Student: The target is a multi-ubiquitin domain-containing protein from Alphaproteobacteria.

Target sequence: MTSPQNGGKPPDIEHGLDHLKAAKHDLTLAHQAEHRTEDEIRKAEHEIEGALAHHETEIIVNSRPREIPGKIAGFEQVVQLAFPGGTADQNTVYSMTYRHAAAHPHAGELGPGGKVKVRKGTVFNVTRTVRS

Starting nanobody: EVQLVESGGGVVQPGGSLRLSCAASGFTISDDILYWYRQAAGIERELIASIWGPGGTMYVKSVKGRFTISRDNSENTMYLQMNSLRAEDTGLYYCATSLYEDVSPRGKLHWGQGTLVTVSS

Computed backbone of the complex, before any changes:
């Protein structure tokens, strides 16, 4: 009786291991395909938003009407609207709240790097504080 | 995967010019909010310029009139043209974005690795 040097594994076990490796590979490919599809959806949504950017949205910043291109307002752009010429001074801190936004949450705080979907009548209150 | 890669940094004499590039992949820059930040030794990163999708721009006072932010949508690349460079402009320059689909009042910025600009003697 010969001792199986070829891996003390029955043929069914090696077949199972090969099947598992192939299944793991297929799962990886499917995940990569899913990511590509998500990227294409994201691209299409971005292109639609770009086409709408010729539509101006009237918002209110510190009680003054302002118009922005499109339907999304970023923290940094709202600061520029509130305080034209915008300054990134280490001693100046901006904070703001919003209300009547187009999507949830409809009101709250907007922080650096944040974005809010806006509609006519969305309101921002921007505060400038000098640290010292 | 979202990726930002800066290039174009280098050593330049005062009064000189450099053009920085920020190549984007994994998203389309055309209507995003895009930023340039810089970081000098021993201080926090500071925002120096930004661009809205349709073409609105913002500059901080220290660079206004000397730096110009722009983009080329066909190459999915943002640029920073830096003229009349001064020693105080020395630092690591980063591009950043807040992804279109990440529309949230608690922002999340995606950063590049940075490109070094040295304005010196």
């Amino acid at each position: 009786m010969t001792s199986p040097q070829n891996g003390g594994k029955p043929p069914d076990i090696e077949h199972g291991l090969d099947h598992l490796k192939a299944a793991k590979h297929d799962l990886t490919l499917a995940h990569q395909a899913e990511h590509r599809t998500e990227d294409e959806i994201r691209k299409a949504e971005h292109e639609i938003e770009g086409a709408l950017a010729h539509h101006e949205t009237e918002i209110i910043v510190n009680s003054r009407p302002r118009e922005i291109p499109g339907k999304i307002a970023g923290f940094e752009q709202v600061v520029q609207l509130a305080f034209p010429g915008g300054t990134a001074d280490q001693n100046t801190v901006y904070s703001m709240t919003y209300r009547h936004a187009a999507a949830h949450p409809h009101a709250g705080e907007l922080g650096p790097g944040g974005k809010v979907k806006v509609r006519k009548g969305t309101v921002f209150n921007v505060t400038r504080t000098v640290r010292s | 995967e979202v990726q930002l890669v800066e290039s174009g940094g280098g050593v330049v004499q005062p009064g000189g010019s450099l053009r920085l590039s920020c190549a984007a992949s994994g998203f389309t820059i055309s209507d995003d909010i895009l930023y340039w930040y810089r970081q000098a030794a021993g201080i926090e990163r500071e925002l120096i310029a930004s661009i809205w999708g349709p073409g609105g721009t913002m500059y901080v006072k220290s660079v206004k009139g000397r730096f110009t932010i722009s983009r080329d949508n066909s190459e999915n690349t943002m640029y920073l043209q830096m003229n009349s460079l001064r020693a105080e402009d020395t630092g690591l320059y980063y591009c950043a974005t807040s992804l279109y689909e990440d529309v949230s009042p608690r922002g999340k910025l995606h950063w590049g690795q940075g490109t070094l600009v040295t304005v010196s003697s």

Tutor: All structures and binding outcomes here are computed predictions, not measurements.

Student: What does L99I/Y100M/G107R do to the nanobody?

Tutor: Predicted binding is reduced. In the starting CDR3, L99 hydrogen-bonds through its backbone to target K115, Y100 rests on target I72, and G107 grazes the target's P112–G114 loop. The candidate has no reliable modelled placement, so its contacts are unknown. Losing the aromatic ring or crowding the loop with arginine could each matter. The starting design remains the baseline.

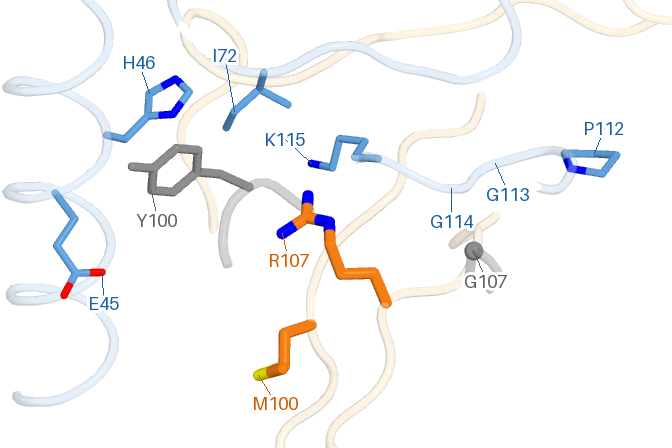
Y100M and G107R overlaid on the baseline pose near target I72 and P112–K115, with old side chains gray, new ones orange and target residues blue. These views use one predicted model apiece and draw its polar contacts as dashes; a bond that most other predictions lack is treated as absent in the text.

Student: How about I33N/S98L/E101W?

Tutor: That gives a large predicted loss. Binder I33 lies against target Q77 and K115, and binder S98 hydrogen-bonds to the target's G113 backbone and K115, while binder E101 has no stable partner. No dependable complex emerges, but asparagine gives up a nonpolar surface, and leucine replaces a small hydroxyl-bearing side chain with bulk. Either might be costly.

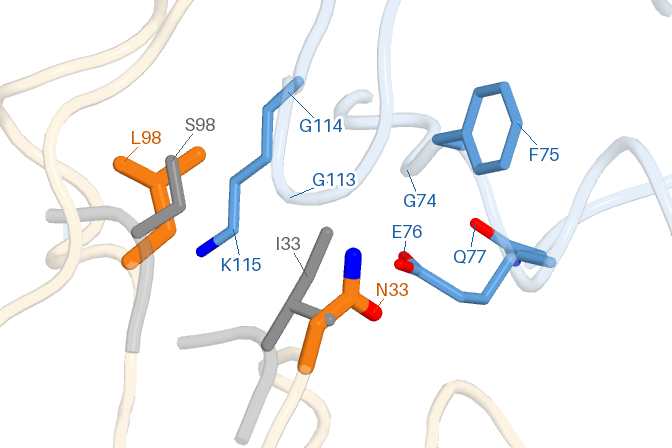
I33N and S98L beside target Q77, G113 and K115.

Student: And I33V/G56N/D102E?

Tutor: It underperforms in silico, with no trustworthy pose. Valine shortens the side chain that meets target Q77 and K115, which may loosen the fit. Binder G56 has no lasting contact and binder D102 only brushes target K115, but their mutations could still alter loop shape.

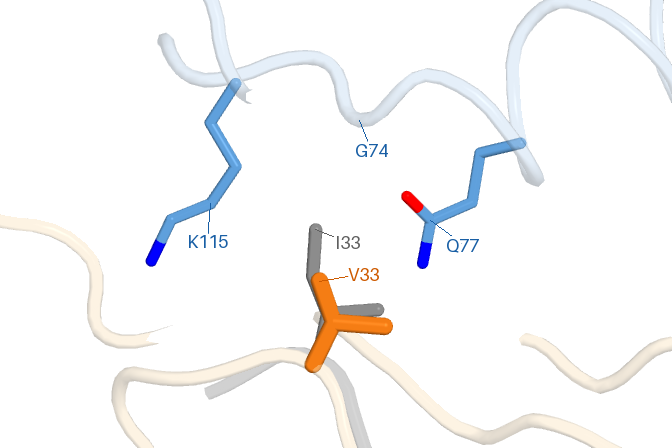
I33V overlaid on the baseline pose, with target G74, Q77 and K115.

Student: What happens with Y100V/R106K/G107Y?

Tutor: Predicted binding drops, and the placement is uncertain. Valine may not reach target I72 as tyrosine does, and a ring replacing binder G107 may fit poorly beside the target's P112–G114 loop. R106K keeps the charge at a position with no steady contact, so it seems a less likely cause.

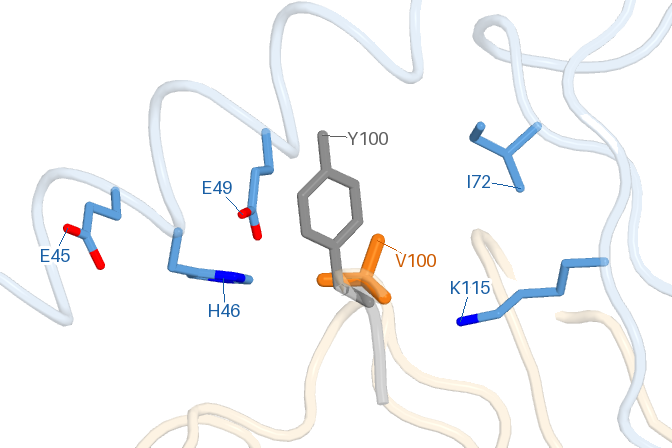
Y100V with target E45, H46, E49 and I72.

Student: What about G26Y/I51H/Y100D?

Tutor: It underperforms badly in silico. Aspartate puts a short, charged group where a ring covers the target's hydrophobic I72, a plausible mismatch. Binder G26 and I51 make no persistent target contact, though mutating them might disturb the nanobody itself. Without a credible pose, these remain inferences, and the starting design is still the baseline.

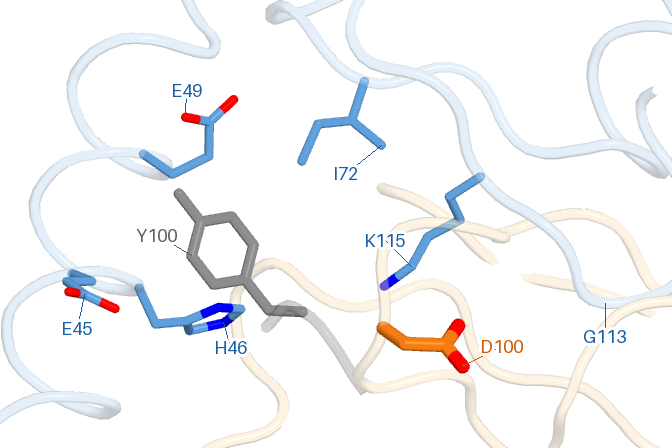
Y100D overlaid on the baseline pose, near target E45, E49 and I72.

Student: How does F27I/M58F/E101D fare?

Tutor: It brings a large predicted gain and becomes the baseline. In CDR2, M58 touches target Q80, whereas F58 also reaches target E76 and T87. A broad, rigid ring can lie against the carbon portions of such polar side chains. Binder positions 27 and 101 lack stable contacts before and after, so M58F is the likeliest contributor, though it is not isolated.

The pose also shifts. Binder W52 picks up target E76, while binder Y35 leaves that residue to sit against target G113 and hydrogen-bond to its backbone. Binder I33 loses target Q77.

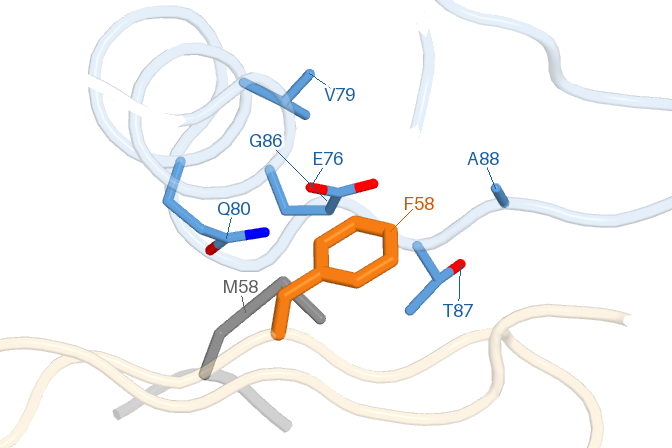
M58F among target E76, Q80 and T87.

Student: What comes of I33F/S98T/D101R?

Tutor: Predicted binding is improved, and all three mutations carry forward. Where binder I33 meets only target K115, F33 spans target G74, Q77 and K115, suggesting that the ring fills the space better. Binder T98 keeps serine's hydroxyl chemistry, with the same packing and hydrogen bonding to target K115, and adds a backbone hydrogen bond to it. Binder Y35 moves its hydrogen bond from target G113 back to E76.

Binder R101, unlike the uninvolved aspartate, comes near target R42. Like charges repel, so the gain may come despite that mutation.

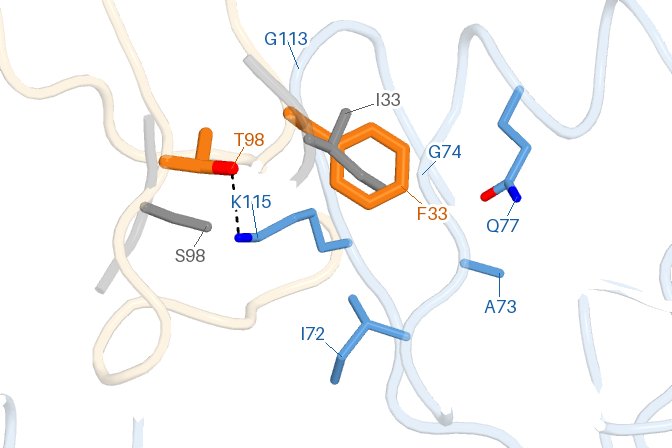
I33F and S98T with target G74, Q77, G113 and K115.

Student: And T28N alone?

Tutor: It outperforms the baseline in silico and takes its place. Binder T28 has a backbone hydrogen bond to target H46, whereas N28 merely skims target K43. Elsewhere, binder Y35 switches its hydrogen bond from target E76 to K115, and binder V103 loses contact with target I72 and V116. The gain belongs to this mutation, but the contacts do not clearly explain it.

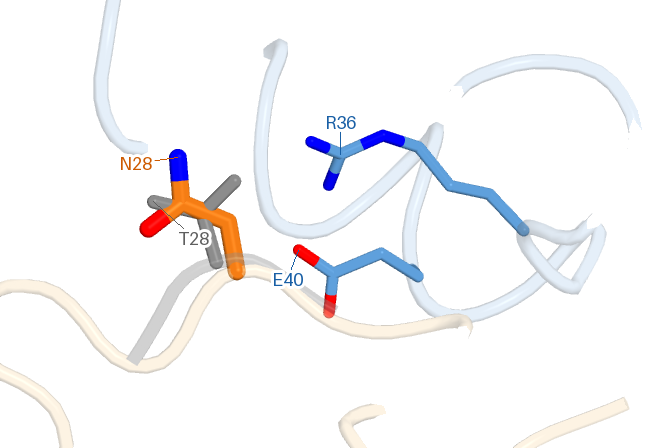
T28N with the earlier binder overlaid on the new pose, near target R36 and E40.

Student: What does G26A/T98V/Y100G do?

Tutor: Predicted binding is sharply reduced. Valine resembles threonine in shape but lacks the hydroxyl, and binder V98 still touches target K115 without the hydrogen bond. Binder Y100 lies against target R42 and I72, contacts that vanish with glycine. Binder position 26 stays uninvolved.

As the pose moves, binder F33 loses target A73, and binder Y35 loses its bond to target K115. New contacts, including a salt bridge from binder D32 to target K115, apparently do not compensate. The missing hydroxyl and the missing ring are both suspects.

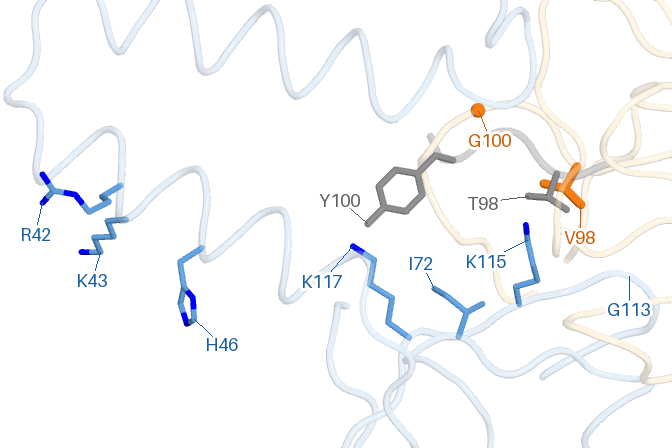
Y100G and T98V near target R42, I72 and K115.

Student: What about T98E?

Tutor: The result is a large predicted loss, with no reliable pose. Glutamate might seem a natural partner for target K115, but threonine already nestles against that lysine and hydrogen-bonds to it. Serine and threonine both appear in baselines, while leucine, valine and glutamate appear only in losing candidates. The site probably prefers a small side chain with a hydroxyl.

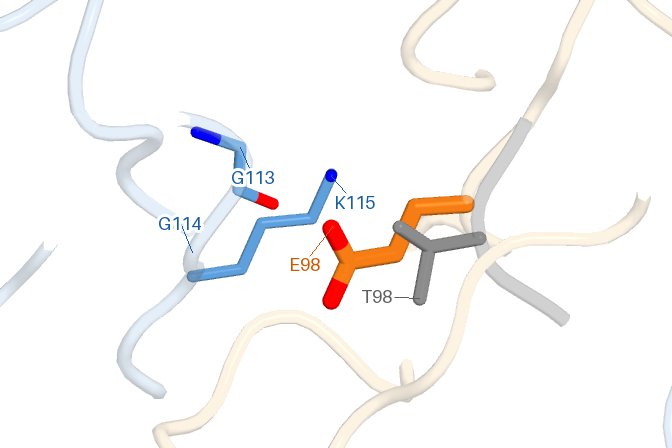
T98E overlaid on the baseline pose beside target G113, G114 and K115.

Student: And F33P?

Tutor: Predicted binding falls steeply. In the baseline, binder F33 covers target I72, A73, G74, Q77 and K115. The candidate cannot be placed with confidence, but proline is probably too compact to cover that patch. It also restricts the backbone and removes its amide hydrogen, which could distort CDR1.

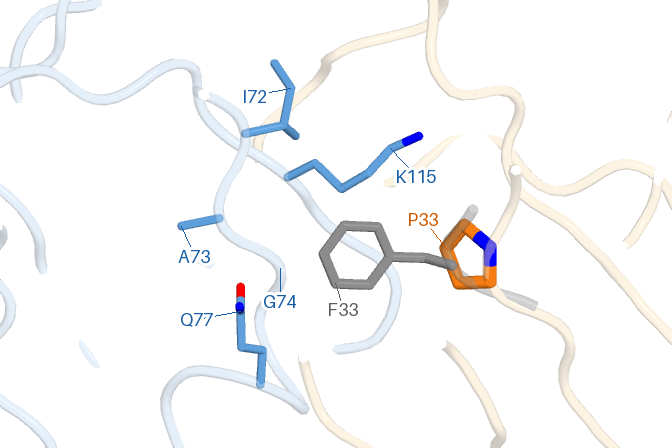
F33P with target I72, A73, G74, Q77 and K115.

Student: How does I27F/F33V/T57G compare?

Tutor: It falls far below the baseline in silico and has no dependable placement. Binder I27 and T57 only graze target K43 and Q80, respectively, so shrinking the extensively engaged F33 is the likeliest cause. That fits the earlier candidate containing I33V, although neither isolates valine.

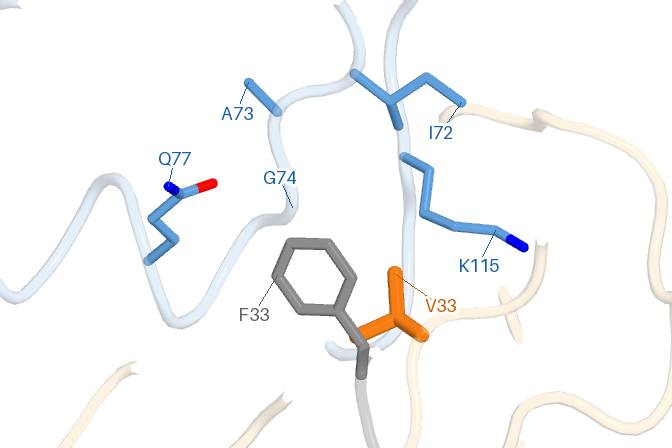
F33V facing target I72–G74, Q77 and K115.

Student: What happens with I27F/F58L/R101E?

Tutor: There is a predicted loss. Binder L58 keeps target E76 and Q80 but, unlike phenylalanine, misses target T87. Binder position 27 loses its faint touch on target K43, and position 101 has no steady partner with either charge. Binder Y35 turns from target G113 and K115 to E76, binder F33 loses target A73, and binder V60 gains target A88. Leucine may be only a partial substitute for the ring, though the other mutations could contribute.

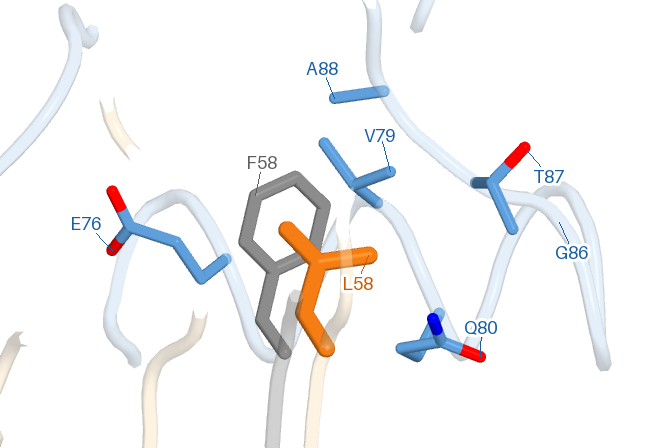
F58L beside target E76, Q80 and T87.

Student: And D32E/F58D/G107N?

Tutor: Predicted binding is greatly reduced, and no convincing complex appears. Aspartate removes the ring lying on target E76, Q80 and T87, and its negative charge could repel E76. Binder D32 has no stable contact in this baseline, while replacing binder G107 might crowd the target's P112–G114 loop.

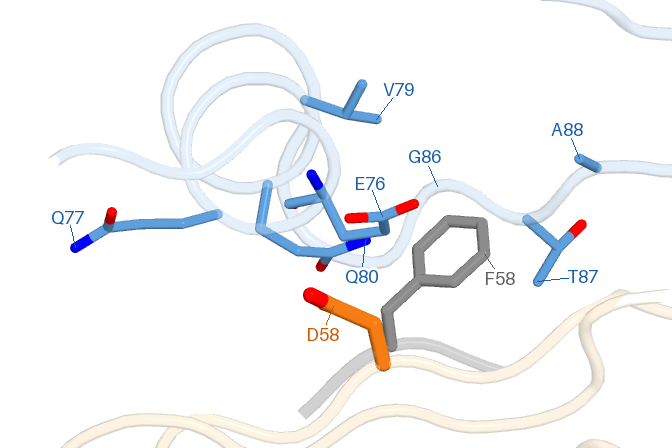
F58D overlaid on the baseline pose, with target E76, Q80 and T87.

Student: What does N28S/F58W/S104E give?

Tutor: A large predicted loss. Binder W58 retains target E76 and Q80 but trades target T87 for A88. Binder E104 keeps serine's backbone-to-backbone hydrogen bond with target K115. Binder S28 exchanges a light touch on target K43 for packing and a backbone hydrogen bond with target H46, while binder Y35 loses its bond to target K115. So much survives that the contacts do not account for the size of the loss.

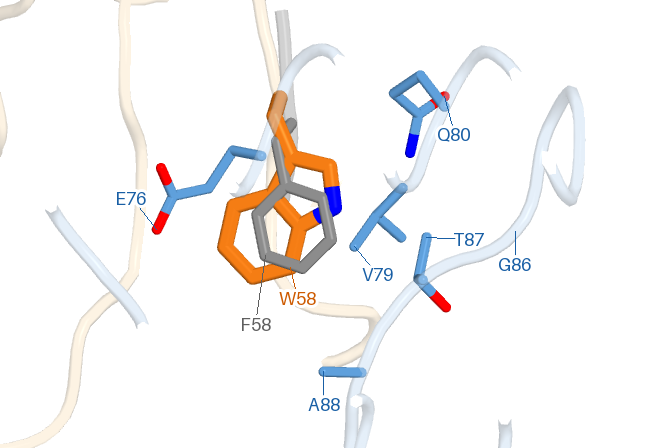
F58W among target E76, Q80, T87 and A88.

Student: Which design is best overall?

Tutor: The baseline established by T28N. Relative to the start, it carries F27I/T28N/I33F/M58F/S98T/E101R, with much better predicted binding and a confidently modelled interface.

Its sequence: EVQLVESGGGVVQPGGSLRLSCAASGINISDDFLYWYRQAAGIERELIASIWGPGGTFYVKSVKGRFTISRDNSENTMYLQMNSLRAEDTGLYYCATTLYRDVSPRGKLHWGQGTLVTVSS

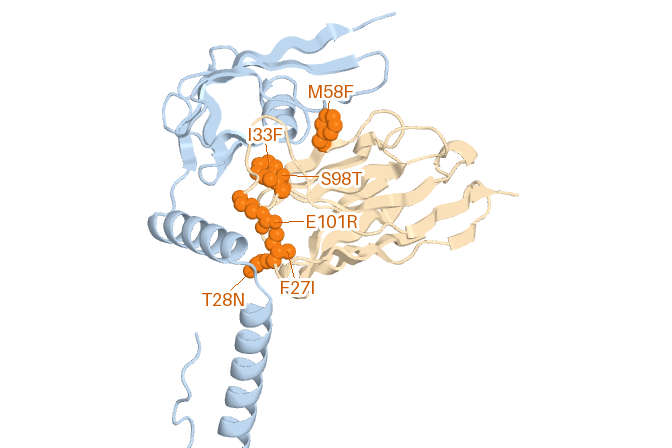
The whole final complex, with the target pale blue, the binder pale orange and side chains that differ from the start as orange spheres.

Student: So what does this target want from a binder?

Tutor: The predictions favor aromatic coverage: binder F33 over target I72–G74, Q77 and K115, binder F58 on target E76, Q80 and T87, and binder Y100 against target R42 and I72. They also favor surrounding target K115, with a small hydroxyl-bearing residue at binder position 98 and hydrogen bonds from binder Y35 and the S104 backbone. Asparagine is preferred to threonine at binder position 28, for unclear reasons.

Unmutated residues complete the modelled interface, though their preferences are untested. Binder L47 and W52 meet target E76, binder V103 lies on target K115 and K117, and the binder's P105 sits against target Y98, P105 and L110. The binder's framework lysines K61 and K64 reach the target's G85–D89 loop.

The clearest things to avoid in the binder are proline at 33 and glutamate at 98. With less certainty, because the mutations come in groups, the predictions also disfavor small side chains at 33, losing the hydroxyl at 98 or the ring at 100, replacing G107, and exchanging F58 for leucine, aspartate or tryptophan.